# Substitutions in an antibody Fv against a DUF4183 protein

The target was a DUF4183 domain-containing protein from Bacillales, possibly a single domain of it: MAEKTFVNNSPATLQMTIFIRQGNEPFNQDGTVSFTLNPGESLLVSFGDPQNMFLNGLLLFTIFNGDLYSKIQFVTVASSELDNLLNINNTITITKTNTDYVISGSNV

The starting design was an antibody Fv: VH: EVQLQQSGAELVKPGSSVKISCKTSGDSFEYIAINWVKQSHGKSLEWIGNIWPGSGVTRYNQKFKGKATLTVDKSSSTAYIQLNSLTSEDSAVYYCARSPDSDDPELPFTFKYWGQGTTLTVSS VL: DIVMTQSPASLSASVGDTVTITCRASEFIRKFLTWYQQKQGGSPQLLVYAASNLADAVPSRFSGSGSGTQFSLKINRLQPEDFGTYYCQHIFTTPWAFGGGTKLEIK

Structure prediction before any mutation:
């Protein structure tokens, strides 16, 4: 099982889905894990298995300035910025700005 | 430079309410939480809750639900804590504290900036 | 709720000594631990974030360490200005609890 911490640095509840990579190649899928992030909370999420330890992407649903909002990002190119963001960091933070929910990574 | 300026000391009677202010200055990002902390007897620190000033969304430590109410006035960049039904147990120093800016290296919920504290004394 | 157990509650040491303060979390918190210093008459001040990173302008004689449930703050070559009270706090899940504090007195 792989683990990542997801941090909601925003005032909104986030409905999150992460997409699990089958093996090492970004275009292969091995299912999803869904969870809720309440405002100002951190959650340690376990996913995958010994053969399927990486993410292909994430999806969030929430509210932005009163309207429904979603953001989806998928890796299609190995070692892209998104691939590295999702797969070299043990912590993923979602922060609300004036214009977006910004996804960032760190190793804590 | 971020500064948090709190209202002055309060001496109040049991059963009353009090409202403590925390005015922020300097550059701020629109979605940075303001936290409130109680310090009893000059030692114990307890997180009361926080508020995101842009939205007014609050989170409370369950221990303080019903005791504390957090609000903001966006036009004056001021956060407030209201404490109700005061008893001697509420006598403490109350701090506001702000989280880091979104691009700062600290973790998002670190209490990076602190107000000077407001001493509340409920009649002895 | 995650409880932080901080020890010792008080500590006396001489200038030049090395001291260590510990915090234990009741649940796993990775490195989501913060240290604060509070001098007499002042507000808490950020000292260490993410268990081991020094805040701006904090002298290198301070060091934080630990992960999971066990954490330490070490002060080398203790100076007179290090007198005060030290607190740990986890920032993993709410409520973000503090340790009970360690009062450091300089002999």
């Amino acid at each position: 099982m792989a683990e990542k911490t997801f941090v909601n640095n925003s005032p909104a509840t986030l409905q999150m889905t992460i997409f699990i990579r089958q093996g090492n190649e970004p275009f292969n899928q091995d299912g999803t894990v869904s969870f809720t992030l309440n405002p100002g909370e951190s959650l340690l999420v376990s996913f995958g298995d010994p053969q399927n330890m990486f993410l292909n992407g994430l999806l969030l649903f929430t509210i932005f300035n009163g309207d429904l909002y979603s953001k989806i990002q998928f890796v299609t190119v190995a070692s892209s910025e998104l691939d590295n963001l999702l797969n070299i960091n043990n912590t993923i933070t979602i922060t609300k700005t004036n214009t977006d929910y910004v996804i960032s990574g760190s190793n804590v | 430079e971020v500064q948090l300026q709190q209202s002055g000391a309060e001496l109040v009677k049991p059963g009353s309410s009090v409202k403590i202010s925390c005015k922020t200055s300097g550059d701020s990002f629109e979605y940075i939480a303001i936290n409130w902390v109680k310090q009893s007897h000059g030692k114990s620190l307890e997180w009361i809750g926080n508020i995101w000033p842009g939205s007014g969304v609050t989170r409370y430590n369950q221990k303080f639900k019903g005791k504390a109410t957090l609000t903001v006035d966006k036009s004056s960049s001021t956060a407030y804590i209201q404490l109700n039904s005061l008893t001697s147990e509420d006598s403490a120093v109350y701090y506001c504290a702000r989280s880091p800016d979104s691009d700062d290296p600290e973790l998002p919920f670190t209490f990076k900036y602190w107000g000077q504290g407001t001493t509340l004394t409920v009649s002895s | 709720d995650i409880v932080m157990t901080q020890s010792p509650a008080s500590l006396s040491a001489s200038v030049g000594d090395t001291v260590t303060i510990t915090c234990r979390a009741s649940e796993f918190i990775r490195k989501f631990l913060t240290w604060y210093q509070q001098k007499q008459g002042g507000s808490p001040q950020l000292l260490v974030y993410a268990a081991s990173n020094l805040a701006d302008a904090v002298p290198s004689r301070f060091s934080g360490s630990g992960s999971g449930t066990q954490f330490s703050l070490k002060i080398n070559r203790l100076q007179p200005e290090d007198f005060g009270t030290y607190y740990c706090q986890h920032i993993f899940t709410t409520p973000w609890a503090f340790g009970g504090g360690t009062k450091l007195e300089i002999k």

The site combined target strand residues, including T5, V7, N9, G40 to L44 and K96, with loop residues such as P11, P39 and V108. Initially, the heavy chain covered target N9 to P11, P39 and G40, while the light chain lay over target T5, S42 and L44.

All structures and binding effects were computed rather than measured. Numbering is sequential along each chain, and antibody residues are marked heavy or light.

## 1. Heavy F109M / light W96Y

The variant heavy F109M / light W96Y came out ahead of the starting design in the prediction. Heavy F109 had rested against target V7, N9 and G40, whereas methionine kept only G40. Light W96 had grazed target G40, and tyrosine hydrogen-bonded to its backbone, a natural partner for a hydroxyl.

Heavy S55 gained a hydrogen bond to the target P11 backbone, while heavy Y31 and R59 lost theirs to target K96 and P39. Neither substitution could be credited alone, and both were carried forward.

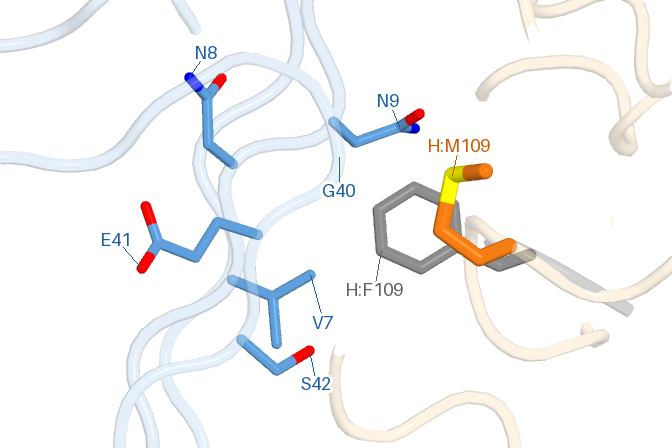
Heavy F109M is shown near target V7, N9 and G40, with the old side chain gray, the new one orange and the target blue. Dashes in these pictures mark polar contacts in a single prediction; the text follows the consensus of the predictions, so the two can differ.

## 2. Heavy R59L

Heavy R59L was predicted to destabilize the complex greatly relative to the best design so far. Arginine had brushed target N38, and leucine settled against target P39. Nearby, heavy W52 lost contact with target N9 and G40, and heavy S55 lost its hydrogen bond. Despite gains elsewhere, the shorter, branched side chain may have unsettled CDR-H2. It was not kept.

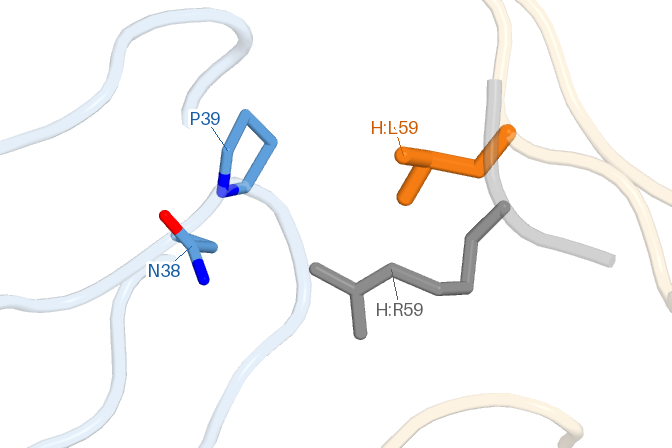
Heavy R59L is shown beside target N38 and P39.

## 3. Heavy W52H/G54Y

Heavy W52H/G54Y was computed to be highly unfavorable and was dropped. In CDR-H2, heavy W52 had spread across target N9, S10, P11, P39 and G40, with heavy G54 just reaching target P11. The variant could not be placed reliably. A smaller ring may have covered too little surface, or tyrosine may have crowded the space beside the proline.

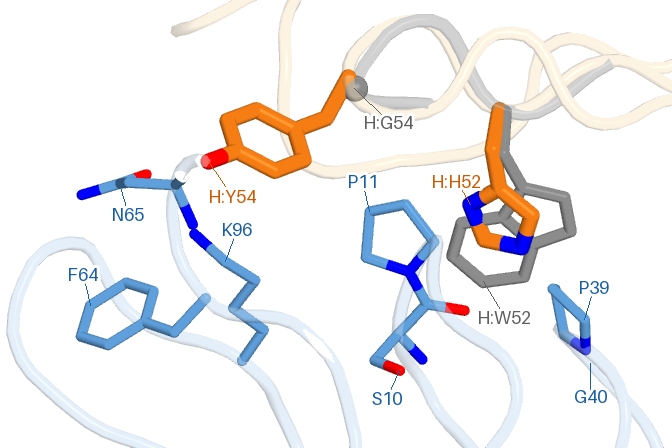
Heavy W52H/G54Y is laid onto the earlier pose, near target S10, P11, P39 and F64.

## 4. Heavy S55Y / light F92D

With heavy S55Y / light F92D, the predicted effect was strongly negative. Heavy S55 had hydrogen-bonded to the target P11 backbone, and light F92 had leaned on target S42. No dependable arrangement emerged for the variant, so added bulk in CDR-H2 and the exchange of a ring for a charge in CDR-L3 both remained possible causes. Neither was retained.

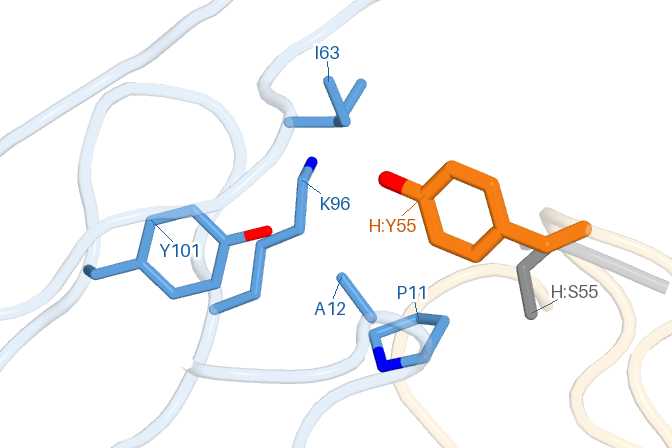
Heavy S55Y is laid onto the earlier pose, near target P11, A12 and K96.

## 5. Heavy S55E

Heavy S55E was predicted to stabilize the complex. Glutamate gave up serine's hydrogen bond to the target P11 backbone but stayed against that proline and formed a salt bridge with target K96. Its extra reach and negative charge probably suited the lysine. Heavy V57 also shifted from target P39 to P11, and heavy R59 met target P39. The substitution joined heavy F109M / light W96Y in the best design so far.

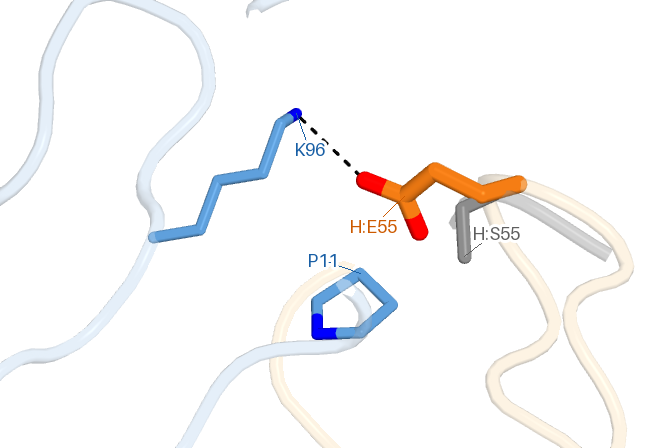
Heavy S55E is shown with target P11 and K96, the old binder laid onto the new pose.

## 6. Heavy E106G

Heavy E106G came out far behind the best design so far in the prediction and was discarded. Neither residue made a consistent target contact, so the contacts did not explain the loss. Glycine may have made CDR-H3 too flexible, or the lost charge may have mattered at a distance.

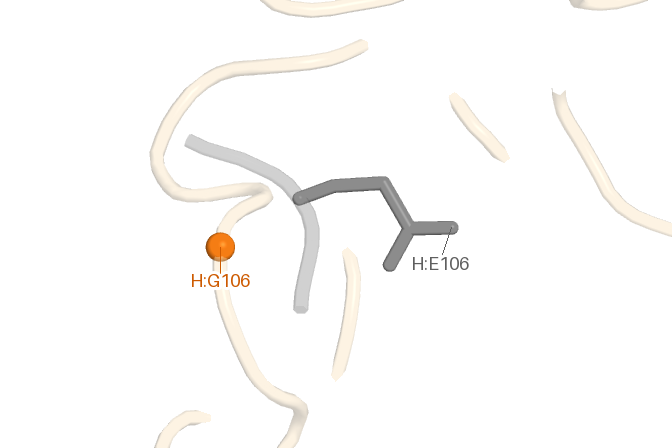
Heavy E106G is shown with the old binder laid onto the new pose and no target residue close enough to draw.

## 7. Heavy P108H / light T93K

The pair heavy P108H / light T93K was computed to be very unfavorable. Proline had sat against target V7 and N9, whereas histidine hydrogen-bonded to N9 and left V7. Light T93 had touched target E41, but lysine only skimmed target G40, forming no salt bridge with the glutamate. The pose shifted, and heavy L107 lost target V108. The cost could not be divided between the substitutions, and both were dropped.

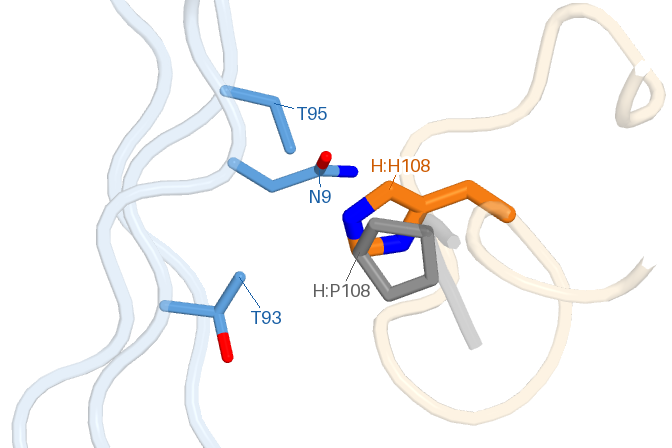
Heavy P108H is shown near target N9, T93 and T95, the old binder laid onto the new pose.

## 8. Light R30D

A large destabilization was predicted for light R30D. This CDR-L1 arginine had lain against target L44 and hydrogen-bonded to target T5 and the N90 backbone. The variant had no trustworthy pose. Aspartate, being short and a hydrogen-bond acceptor, probably could not replace those interactions, and arginine stayed.

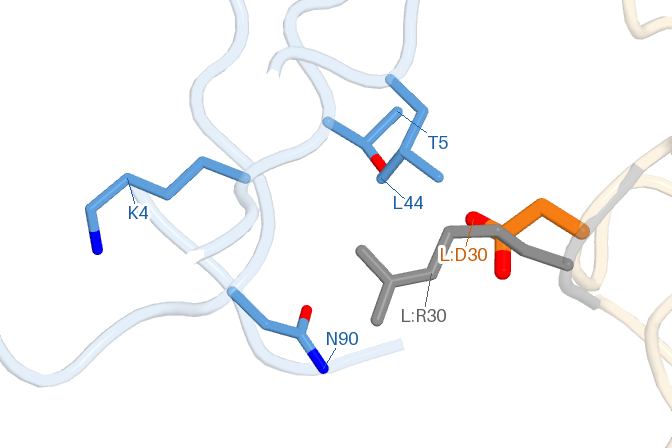
Light R30D is laid onto the earlier pose, near target K4, T5, L44 and N90.

## 9. Light Y96H

Light Y96H came out about level with the best design so far in the prediction. Tyrosine's hydrogen bond to the target G40 backbone gave way to a glancing contact, suggesting that this bond was dispensable. Tyrosine was retained.

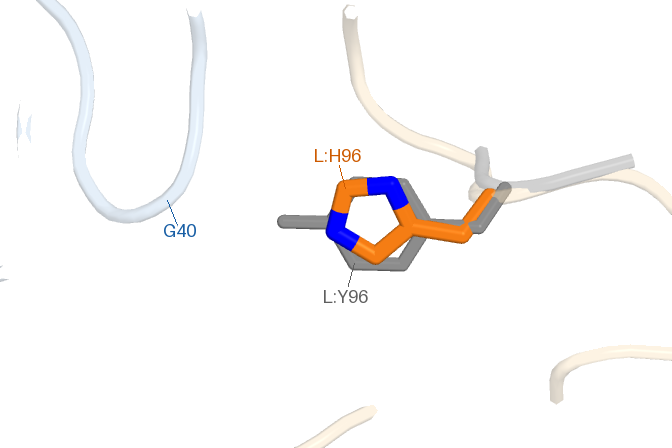
Light Y96H is shown beside target G40.

## 10. Heavy R59L / light R30D

The predicted effect of heavy R59L / light R30D was strongly negative, as it had been for each alone. Leucine preserved the contact with target P39, but aspartate lost arginine's hold on target T5, L44 and N90. The pose moved, separating heavy L107 and light K31 from target V108. This supported an anchoring role for light R30, and the pair was rejected.

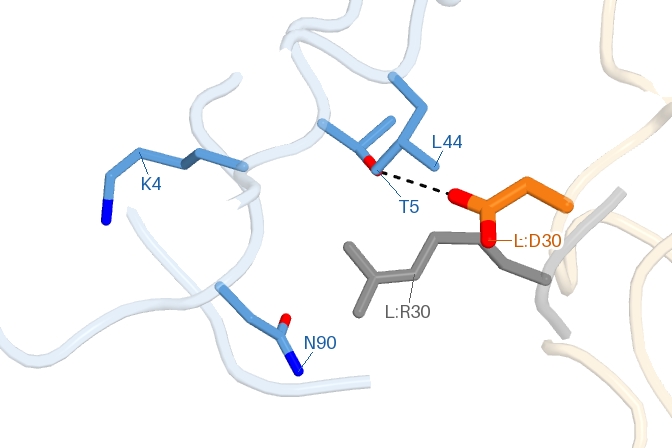
Light R30D is shown with target K4, T5, L44 and N90.

## 11. Heavy R59M / light T93Q

Heavy R59M / light T93Q was computed to be roughly neutral and was not adopted. Methionine touched target P39 more lightly than arginine had, and glutamine maintained threonine's contact with target E41. Given the leucine result, length and flexibility may have mattered more than charge at heavy 59, although the two substitutions could have offset each other.

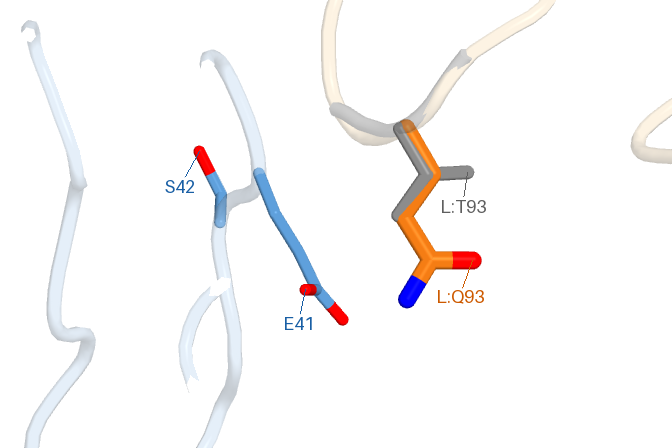
Light T93Q is shown beside target E41 and S42.

## 12. Heavy E55S/E106G

Heavy E55S/E106G fell far behind in the prediction. Serine recovered its hydrogen bond to the target P11 backbone but gave up the salt bridge to target K96, while heavy 106 still had no lasting target contact. Variants 5 and 6 suggested that both changes contributed. Both glutamates stayed.

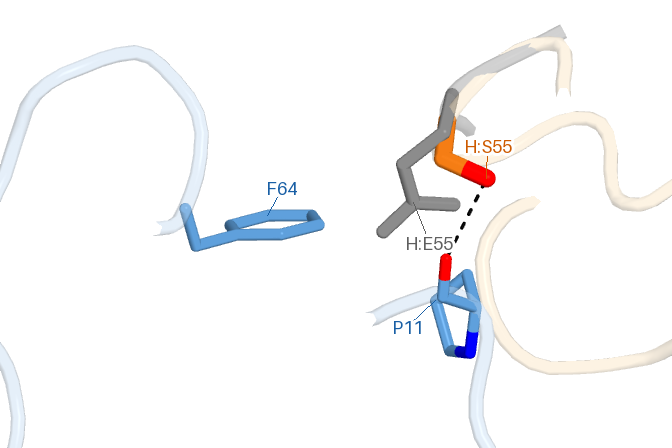
Heavy E55S is shown near target P11 and F64, the old binder laid onto the new pose.

## 13. Heavy E106G / light T93K

Together, heavy E106G / light T93K were predicted to destabilize the complex and were set aside. Glycine gained a faint contact with target S106, and lysine again traded target E41 for a brush with G40. Heavy L107 and P108 lost target V108 and N9, respectively, consistent with a disturbed CDR-H3. The contacts did not explain why the penalty was smaller than for heavy E106G alone.

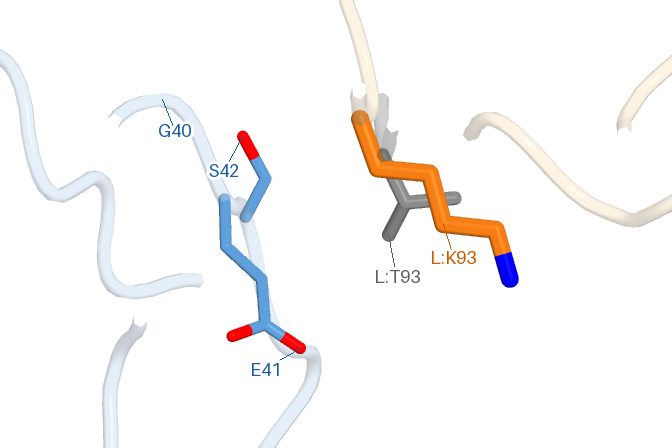
Light T93K is shown with target G40, E41 and S42.

## 14. Heavy P108H

On its own, heavy P108H was computed to be unfavorable. Proline's close fit against target V7 and N9 was replaced by a hydrogen bond from the histidine backbone to N9. Its neighbors rearranged, with heavy L107 losing target V108 and heavy M109 moving from target G40 to V7. Proline's compact, rigid ring may have been worth more than the new bond, and it was kept.

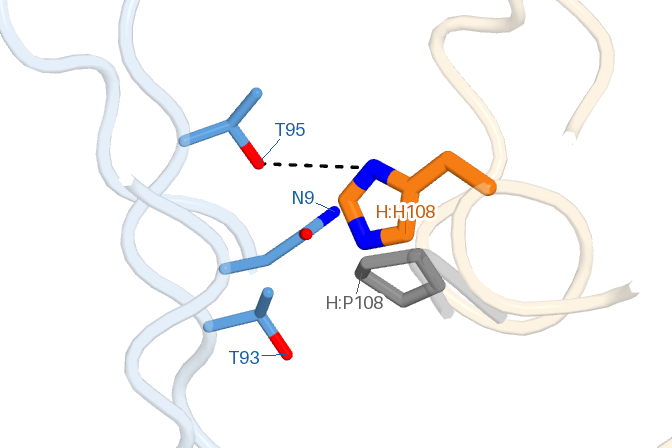
Heavy P108H appears beside target N9, T93 and T95, the old binder laid onto the new pose.

## 15. Light Y96K

Light Y96K had a negative predicted effect and was not carried forward. Lysine preserved the hydrogen bond to the target G40 backbone, while light F32 moved from target S42 to V108. Since histidine had been tolerated without that bond, the position seemed to prefer a mostly neutral ring of moderate size to a flexible, charged chain.

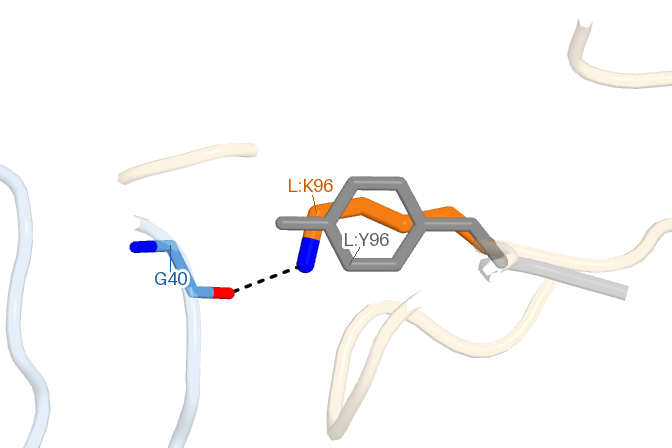
Light Y96K is shown beside target G40.

## 16. Heavy W52L / light I91V

Heavy W52L / light I91V was predicted to destabilize the complex severely and was dropped. Tryptophan had covered target N9, S10 and P11, whereas isoleucine had scarcely reached target S42. The variant's placement was uncertain. Loss of the broad ring seemed the likelier cause, as it was shared with variant 3, but neither variant isolated it.

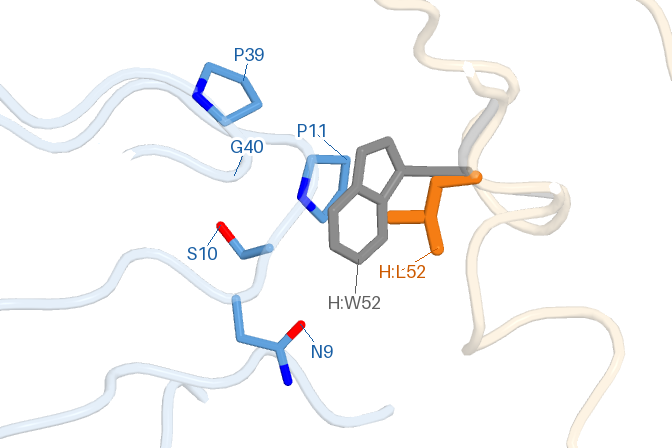
Heavy W52L is laid onto the earlier pose, near target N9, S10 and P11.

## 17. Heavy E30Y

For heavy E30Y, the predicted effect was about neutral. Neither side chain engaged the target consistently, which may explain why this CDR-H1 position tolerated such different chemistry. Glutamate remained.

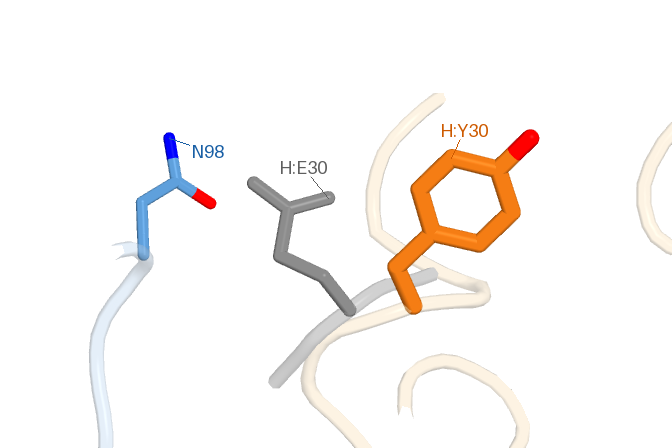
Heavy E30Y is shown near target N98.

## 18. Light F92Y

Light F92Y came out behind the best design so far in the prediction and was not kept. Tyrosine retained phenylalanine's contact and backbone-to-backbone hydrogen bond with target S42. It added a bond to the target L44 backbone but lost target L43, and heavy L107 lost target V108. The new bond may not have repaid the lost packing and the cost of stripping water from the hydroxyl.

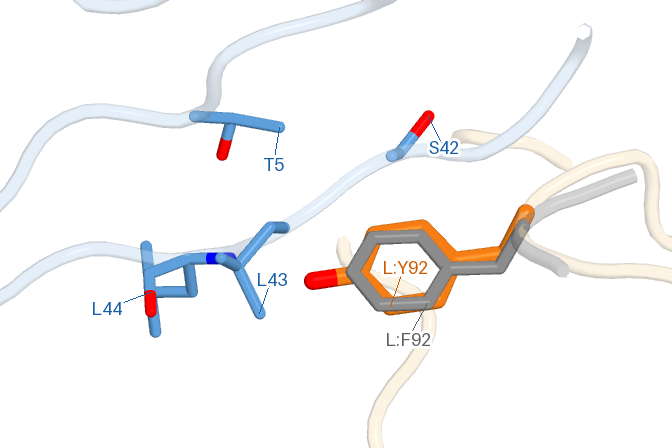
Light F92Y is shown with target T5, S42, L43 and L44.

## The final design and what the predictions favored

The best design overall was variant 5, carrying heavy S55E/F109M and light W96Y: VH: EVQLQQSGAELVKPGSSVKISCKTSGDSFEYIAINWVKQSHGKSLEWIGNIWPGEGVTRYNQKFKGKATLTVDKSSSTAYIQLNSLTSEDSAVYYCARSPDSDDPELPMTFKYWGQGTTLTVSS VL: DIVMTQSPASLSASVGDTVTITCRASEFIRKFLTWYQQKQGGSPQLLVYAASNLADAVPSRFSGSGSGTQFSLKINRLQPEDFGTYYCQHIFTTPYAFGGGTKLEIK

It came out far ahead of the start in the prediction, with moderate confidence in the modelled interface.

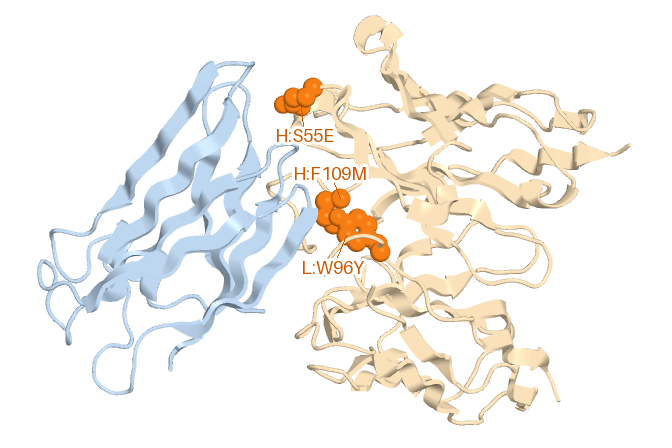
The final complex is shown with the target pale blue, the binder pale orange and the side chains changed by heavy S55E/F109M and light W96Y as orange spheres.

On the heavy chain, the predictions favored a broad aromatic residue at 52 over target N9 to P11, glutamate at 55 reaching target K96, and proline at 108 against target V7 and N9. A long, flexible side chain appeared to suit heavy 59 beside target P39.

On the light chain, they favored arginine at 30, linking target T5, L44 and N90, and phenylalanine at 92 against target S42 and L43. Tyrosine or histidine suited light 96 beside target G40, where heavy M109 also sat, though methionine's own contribution was never isolated. Light F28, K31 and F32 and heavy V57 and L107 supplied further contacts but were not varied.

The predictions argued against aspartate at light 30, lysine at light 96, leucine at heavy 59, glycine at heavy 106 and, less certainly, smaller residues at heavy 52. They also disfavored trading close nonpolar contact for an extra hydrogen bond, as at heavy 108 and light 92.